Interviewer: The target is a helix-turn-helix transcriptional regulator from Bacteroidota, possibly a single domain of it: MKTHFNVHFLEDSTETLRAIAHPIRIAIIDLLSNNGQMTVTDIYQHLQIEQAIASHHLRILKNKDVVVVERDGKNSLYSLTRPEFHEIIKTLIKVL

The starting nanobody, numbered sequentially along its chain, is: QVQLQESGGGLVQPGGSLRLSCAASGSLSGFNIMGWYRQTPGNQRELVATIISDGSIYYADSLKGRFTISRENAENTVYLQMNSLKPEDTAIYYCKYLKFRFRRPNLAYWGQGTQVTVSS

Folding the sequences together gives this model.
């Protein structure tokens, strides 16, 4: 088999896409892009979902470096690691 | 416009079991979150269990192991099996349906509640 990408990229890109591929996680990415930094409380209140659900999906995104958490005193602030993750969402909006 | 029909509440002795059901109808969405909450007088509603349409399930930590939430055959009917009931489980149990919408406020619908009373 011949490919123009190394196997590492193919594996990483697939795992990253899987981490994004969920309605709640897409909504979180869009929310963070529009608001910058947000706490877990801001996120779950905006989406009207339980804290445990928001935390679970944030952990999935964090484990694949889609989001980053920064401690500010007692608050944990989430934000996108790269604006390009929002470009993926915008492209889907455009074509769907 | 989602309508929720709850059933299965009642009076039960400590150690007993009840099965609550909640059927959702109307303008349903493919992706949704359904759940059970309970409320005692003077307190806020507290989470019991939720189930997402993708099959993932979340329980309140204090109720883990005694209560089981399930969803039957994509019918938008959820059940709460409550075993080993204790007097502290006495509450009004509410069904919630969250209609998930992208870039618009999500829509939460609540049932009227069903009373569960655990007493000897």
């Amino acid at each position: 088999m011949k490919t123009h990408f190394n196997v590492h990229f193919l594996e990483d890109s697939t795992e990253t896409l899987r981490a994004i591929a969920h309605p709640i996680r897409i909504a979180i990415i869009d929310l963070l892009s529009n608001n910058g930094q947000m706490t877990v409380t801001d996120i779950y209140q905006h989406l009207q979902i339980e804290q445990a659900i928001a935390s679970h999906h944030l952990r999935i995104l964090k484990n694949k470096d889609v989001v980053v958490v920064e401690r500010d005193g007692k608050n944990s602030l989430y934000s996108l690691t790269r604006p390009e993750f929002h470009e993926i969402i915008k492209t889907l909006i455009k074509v769907l | 416009q989602v309508q929720l029909q709850e059933s299965g509440g009642g009076l039960v002795q400590p150690g007993g079991s009840l099965r609550l059901s909640c059927a959702a109808s109307g303008s349903l969405s493919g992706f949704n979150i359904m759940g059970w909450y309970r409320q005692t007088p003077g307190n806020q509603r507290e989470l019991v269990a939720t189930i997402i349409s993708d099959g993932s399930i979340y329980y309140a930590d204090s109720l883990k192991g005694r209560f089981t939430i399930s969803r039957e055959n994509a019918e938008n009917t959820v059940y709460l099996q409550m075993n080993s009931l204790k007097p502290e489980d006495t509450a009004i149990y509410y069904c919630k349906y969250l209609k998930f919408r992208f870039r618009r406020p999500n829509l939460a619908y609540w049932g009227q509640g069903t009373q569960v009373t655990v007493s000897s």

Designer: Every structure and every effect on binding here is a computed prediction, not a measurement.

Interviewer: The first step puts tryptophan in place of Phe100 and threonine in place of Arg103, both in the binder's CDR3. What do the old residues touch?

Designer: Phe100 rests on the target's Pro23, Ile24 and Ala27, and Arg103 forms a salt bridge with its Asp30. The pair is expected to hurt. Trp100 keeps those contacts and adds a hydrogen bond to the target's Leu47 backbone, but Thr103 makes no lasting contact. Losing the salt bridge may be the cost, though neither substitution is isolated.

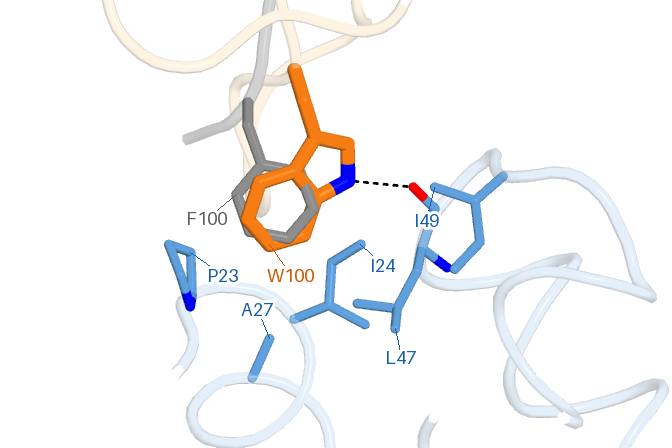
Tryptophan in place of Phe100 near the target's Pro23, Ile24, Ala27 and Leu47, with the old side chain gray, the new one orange and target residues blue. Only one of the repeated predictions is pictured each time, with dashes for its possible hydrogen bonds; the discussion ignores those that don't recur across predictions.

Interviewer: What about that same tryptophan, with leucine in place of Phe31?

Designer: Phe31, in CDR1, lies against the target's His22, Pro23 and Ile24, beside Phe100. This combination is expected to hurt badly, and no reliable pose emerges. Changing both rings may spoil their shared fit on that largely nonpolar patch.

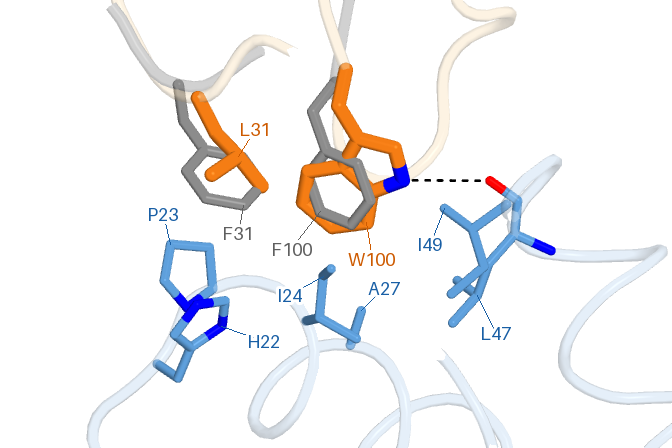
Leucine in place of Phe31 and tryptophan in place of Phe100, near the target's His22, Pro23, Ile24 and Ala27.

Interviewer: And arginine in place of Tyr58?

Designer: This CDR2 tyrosine covers the target's Ala52 and Ile53. Arginine is expected to hurt severely, leaving the binder's placement uncertain. A charged group probably suits those hydrocarbon side chains poorly.

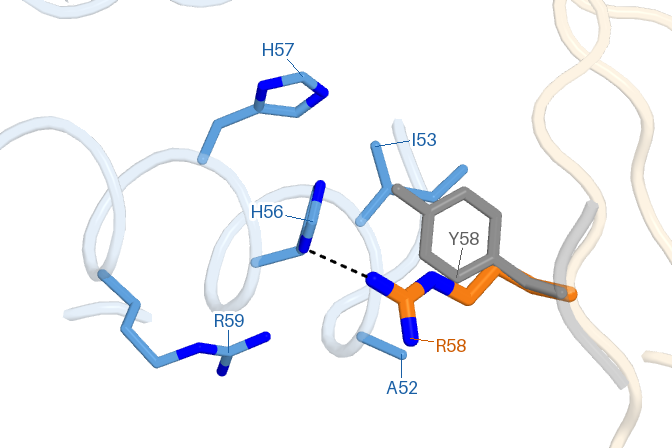
Arginine in place of Tyr58, near the target's Ala52, Ile53, His56 and Arg59.

Interviewer: How does glycine in place of Arg104 fare?

Designer: Arg104, in CDR3, has no stable contact with the target. Even so, the substitution is expected to hurt. Glycine makes none either, and neighboring Arg103 loses its salt bridge to the target's Asp30. Perhaps the added flexibility unsettles the loop.

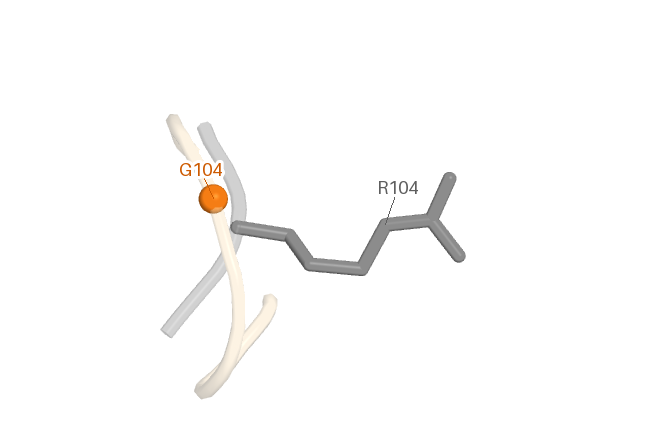
Glycine in place of Arg104, with no target residue near enough to draw.

Interviewer: Next comes asparagine in place of Tyr58, with histidine in place of Asn106.

Designer: Tyr58 sits on the target's Ala52 and Ile53, while Asn106, in CDR3, hydrogen bonds to the target's Leu47 backbone and, through its own backbone, to Gln48. Together they are expected to hurt greatly. The complex cannot be modelled with confidence, and lost packing or disturbed hydrogen bonds could be responsible.

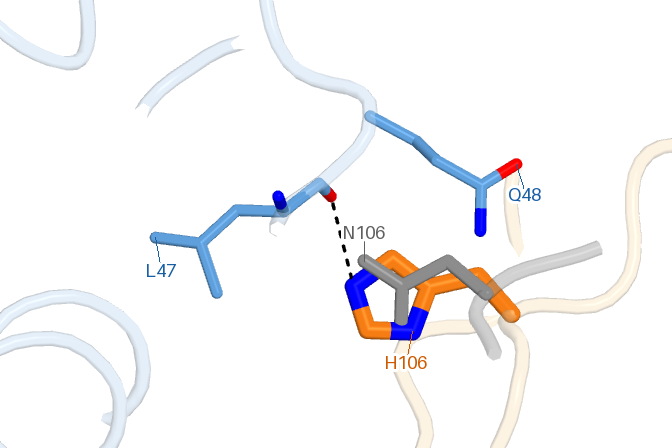
Histidine in place of Asn106, near the target's Leu47 and Gln48.

Interviewer: What of phenylalanine in place of Tyr58, with aspartate in place of Pro105?

Designer: Tyr58 still has those two partners, and Pro105, in CDR3, only grazes the target's Gln48. This pair is expected to help, and it becomes the running best. Phe58 keeps Ala52 and Ile53 and also reaches the target's His56, while Asp105 has no consistent partner. A less polar ring may suit the patch, but the credit cannot be divided.

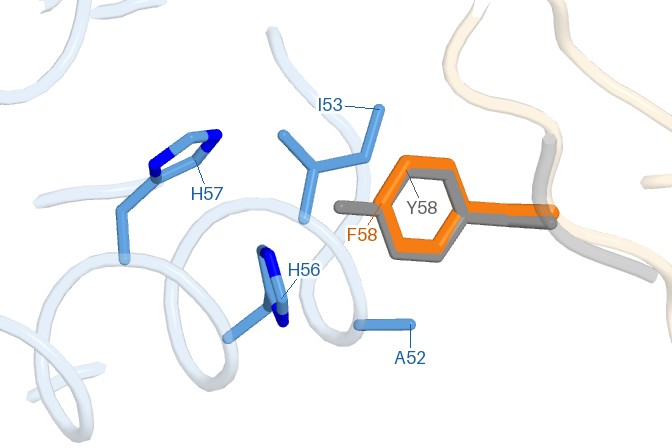
Phenylalanine in place of Tyr58, near the target's Ala52, Ile53 and His56.

Interviewer: On that design, what does valine in place of Phe102 do?

Designer: This CDR3 ring spans the target's Ile26, Ala27, Asp30 and Ile93. Valine is expected to hurt a great deal. It holds none of those contacts, and Arg103's salt bridge goes too. The ring seems to provide reach and may steady its neighbor.

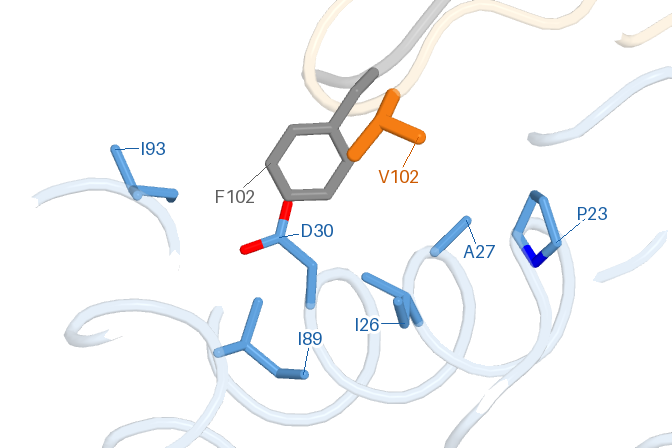
Valine in place of Phe102, near the target's Ile26, Ala27, Asp30 and Ile93.

Interviewer: And aspartate in place of Ile52?

Designer: Ile52, in CDR2, leans on the target's Ile53. Aspartate is expected to help, and it joins the running best. It hydrogen bonds to the target's His22, taking over from the binder's Asp54. Elsewhere, Asp105 gains a hydrogen bond to the target's Gln48, and Phe100 trades the target's Pro23 for Ile49. A short carboxylate may be well placed for the histidine, though the wider adjustment could also matter.

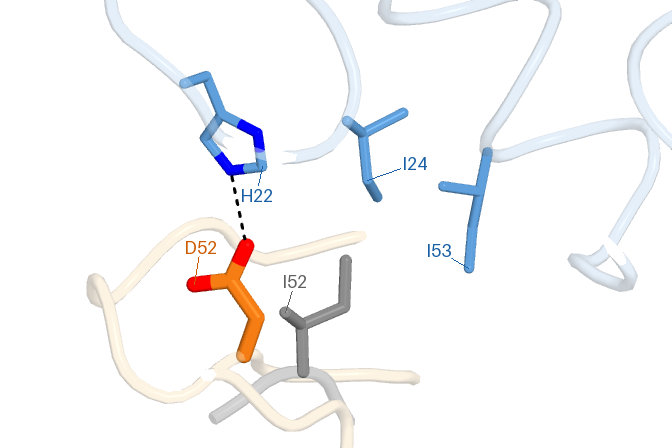
Aspartate in place of Ile52, near the target's His22, Ile24 and Ile53.

Interviewer: How about tyrosine in place of Arg103, this time as a lone substitution?

Designer: Arg103 pairs with the target's Asp30. Tyrosine is expected to hurt substantially. It finds the target's Ile93, but the salt bridge disappears, and Phe100 slips off the target's Ala27 and Leu47. As with threonine, a neutral side chain apparently cannot replace the charge.

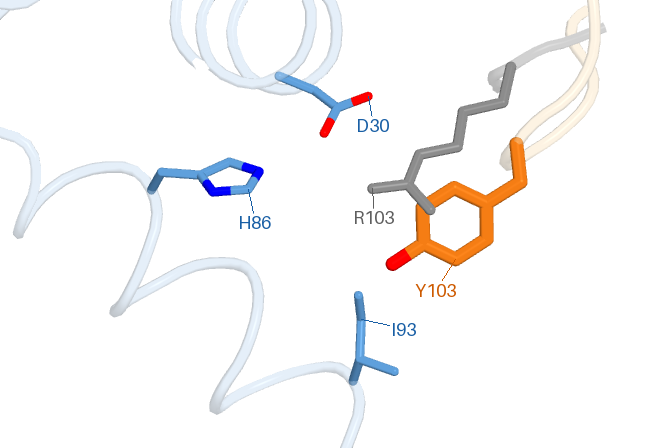
Tyrosine in place of Arg103, near the target's Asp30, His86 and Ile93.

Interviewer: What happens with arginine in place of Asn106?

Designer: Asn106 now hydrogen bonds to the backbone of the target's Leu47 and Gln48. The substitution is expected to hurt heavily. Arginine keeps some of that bonding and lies against both residues, but Asp105 loses Gln48, and the binder's Ile33 leaves the target's Ile53. The compact amide probably fits where a longer side chain displaces its neighbors.

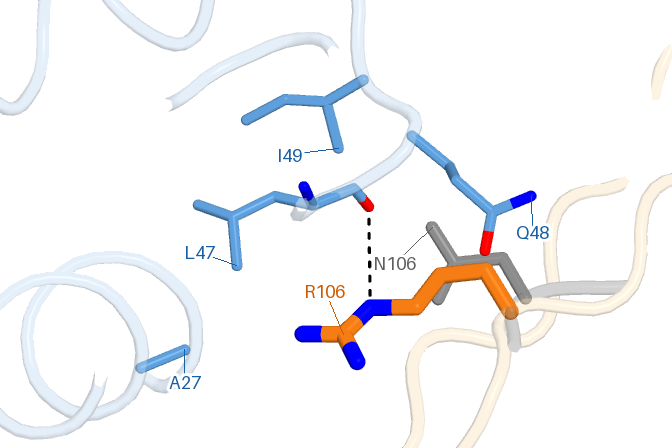
Arginine in place of Asn106, near the target's Leu47, Gln48 and Ile49.

Interviewer: And isoleucine in place of Phe58?

Designer: In the running best, Phe58 now contacts only the target's Ala52. Isoleucine is expected to help and is carried forward. It touches the target's Ala52, Ile53 and His56, suggesting that a branched nonpolar side chain nestles against this helix better than a flat ring.

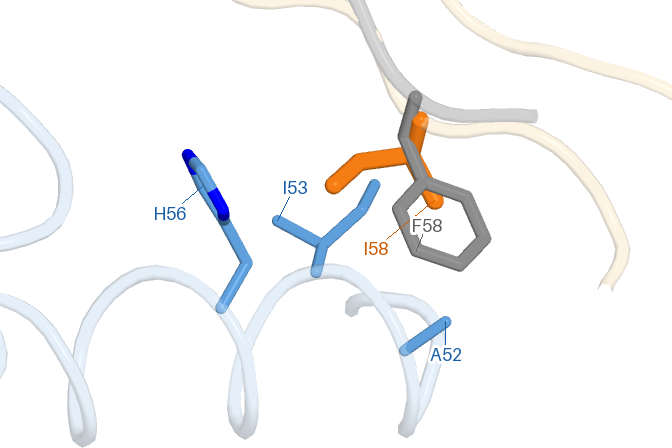
Isoleucine in place of Phe58, near the target's Ala52, Ile53 and His56.

Interviewer: Then serine in place of Asp52, together with lysine in place of Ile58?

Designer: Asp52 bonds to the target's His22, and Ile58 has the three contacts just described. These substitutions are expected to hurt sharply, with no dependable binding arrangement. Lysine echoes the earlier arginine by bringing charge to a nonpolar spot, but serine may contribute as well.

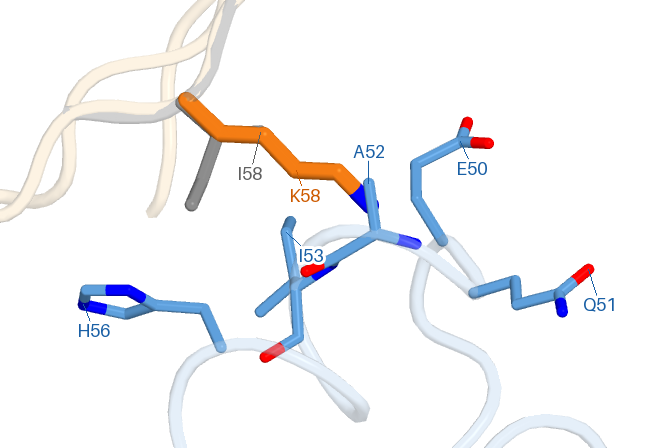
Lysine in place of Ile58, overlaid on the earlier design's pose near the target's Ala52, Ile53 and His56.

Interviewer: What about glutamate in place of Asp54, with tryptophan in place of Phe102?

Designer: Asp54, in CDR2, rests against the target's His22, and Phe102 against its Ala27, Asp30 and Ile93. Little change is expected, so the running best stands. Glu54 adds the target's Pro23, while Trp102 exchanges Ile93 for Ile26. Another large ring seems tolerable, although opposing effects could be cancelling.

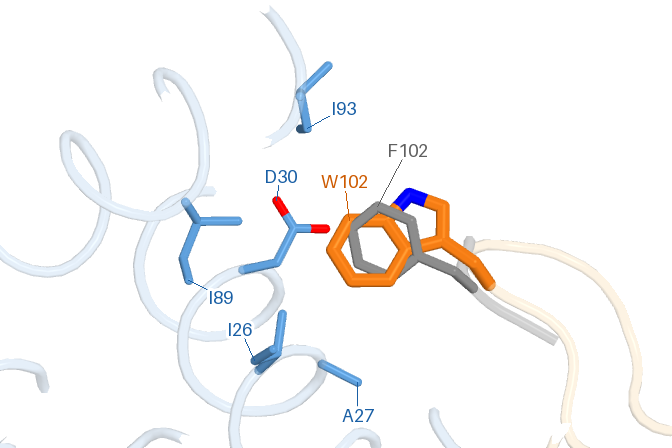
Tryptophan in place of Phe102, near the target's Ile26, Ala27, Asp30 and Ile93.

Interviewer: And glutamine in place of Asp52, with histidine in place of Ser56?

Designer: Asp52 has its bond to the target's His22, while Ser56, also in CDR2, just brushes the target's His22 and His57. The pair is expected to hurt considerably. Gln52 still bonds to His22, and the new histidine meets the target's His56, but Asp105 loses its hydrogen bond to Gln48. Keeping a bond to His22 is apparently not enough; lost charge or added bulk may matter.

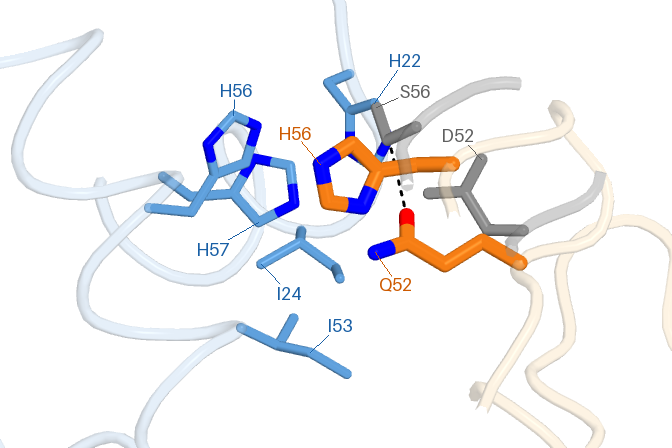
Glutamine in place of Asp52 and histidine in place of Ser56, near the target's His22, Ile53, His56 and His57.

Interviewer: What does alanine in place of Phe102 do?

Designer: The ring covers the target's Ala27, Asp30 and Ile93. Removing it is expected to hurt. Alanine has no lasting contact, and Arg103's salt bridge again breaks, supporting the need for reach. The contacts do not explain why the penalty is milder than valine's on an earlier design.

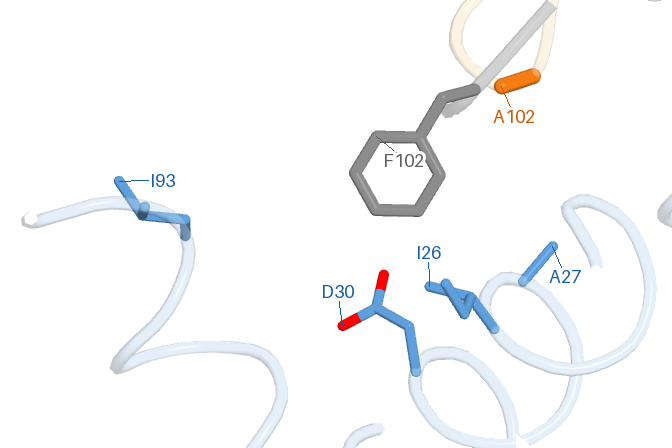
Alanine in place of Phe102, near the target's Ile26, Ala27, Asp30 and Ile93.

Interviewer: And tyrosine in place of Ile33, with leucine in place of Phe102?

Designer: Ile33, in CDR1, touches the target's Ile53, and Phe102 has the same partners as before. This step is expected to hurt markedly. Tyr33 keeps Ile53 and hydrogen bonds to the target's Glu50, but the binder's Leu47 and Thr50 lose their contacts, and Leu102 scarcely reaches Ala27. Crowding at 33 and the missing ring are both plausible causes.

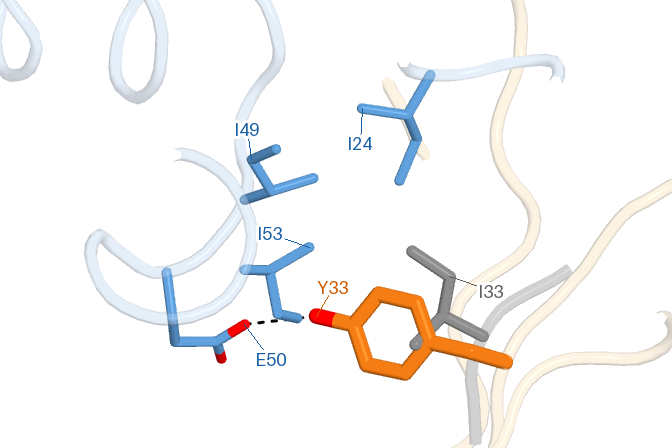
Tyrosine in place of Ile33, near the target's Ile24, Ile49, Glu50 and Ile53.

Interviewer: Which design comes out best overall?

Designer: The one with aspartate in place of Ile52, isoleucine in place of Tyr58 and aspartate in place of Pro105. It is predicted to bind far better than the start, with a confidently modelled interface: QVQLQESGGGLVQPGGSLRLSCAASGSLSGFNIMGWYRQTPGNQRELVATIDSDGSIIYADSLKGRFTISRENAENTVYLQMNSLKPEDTAIYYCKYLKFRFRRDNLAYWGQGTQVTVSS

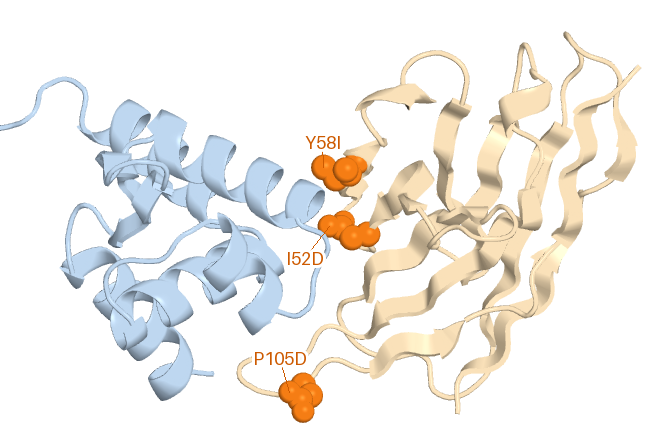
The final complex, with the target pale blue, the binder pale orange and side chains that differ from the start as orange spheres.

Interviewer: So what does this target want from a binder?

Designer: The predictions favor aromatic rings at binder positions 31 and 100 around the target's Ile24, and a large ring at 102 over its Ala27 and Ile93. Position 58 needs a nonpolar side chain, preferably isoleucine, against the target's Ala52, Ile53 and His56.

Among polar contacts, they favor Asp52 for the target's His22, Arg103 for its Asp30, and Asn106 for its Leu47 and Gln48 backbone. Asp105 also meets Gln48, though its benefit is never isolated. Framework Tyr37 and Leu47 contact the target's Glu50 but are never varied.

The predictions argue against positive charge at 58, smaller side chains at 102, neutral ones at 103, glycine at 104 and arginine at 106.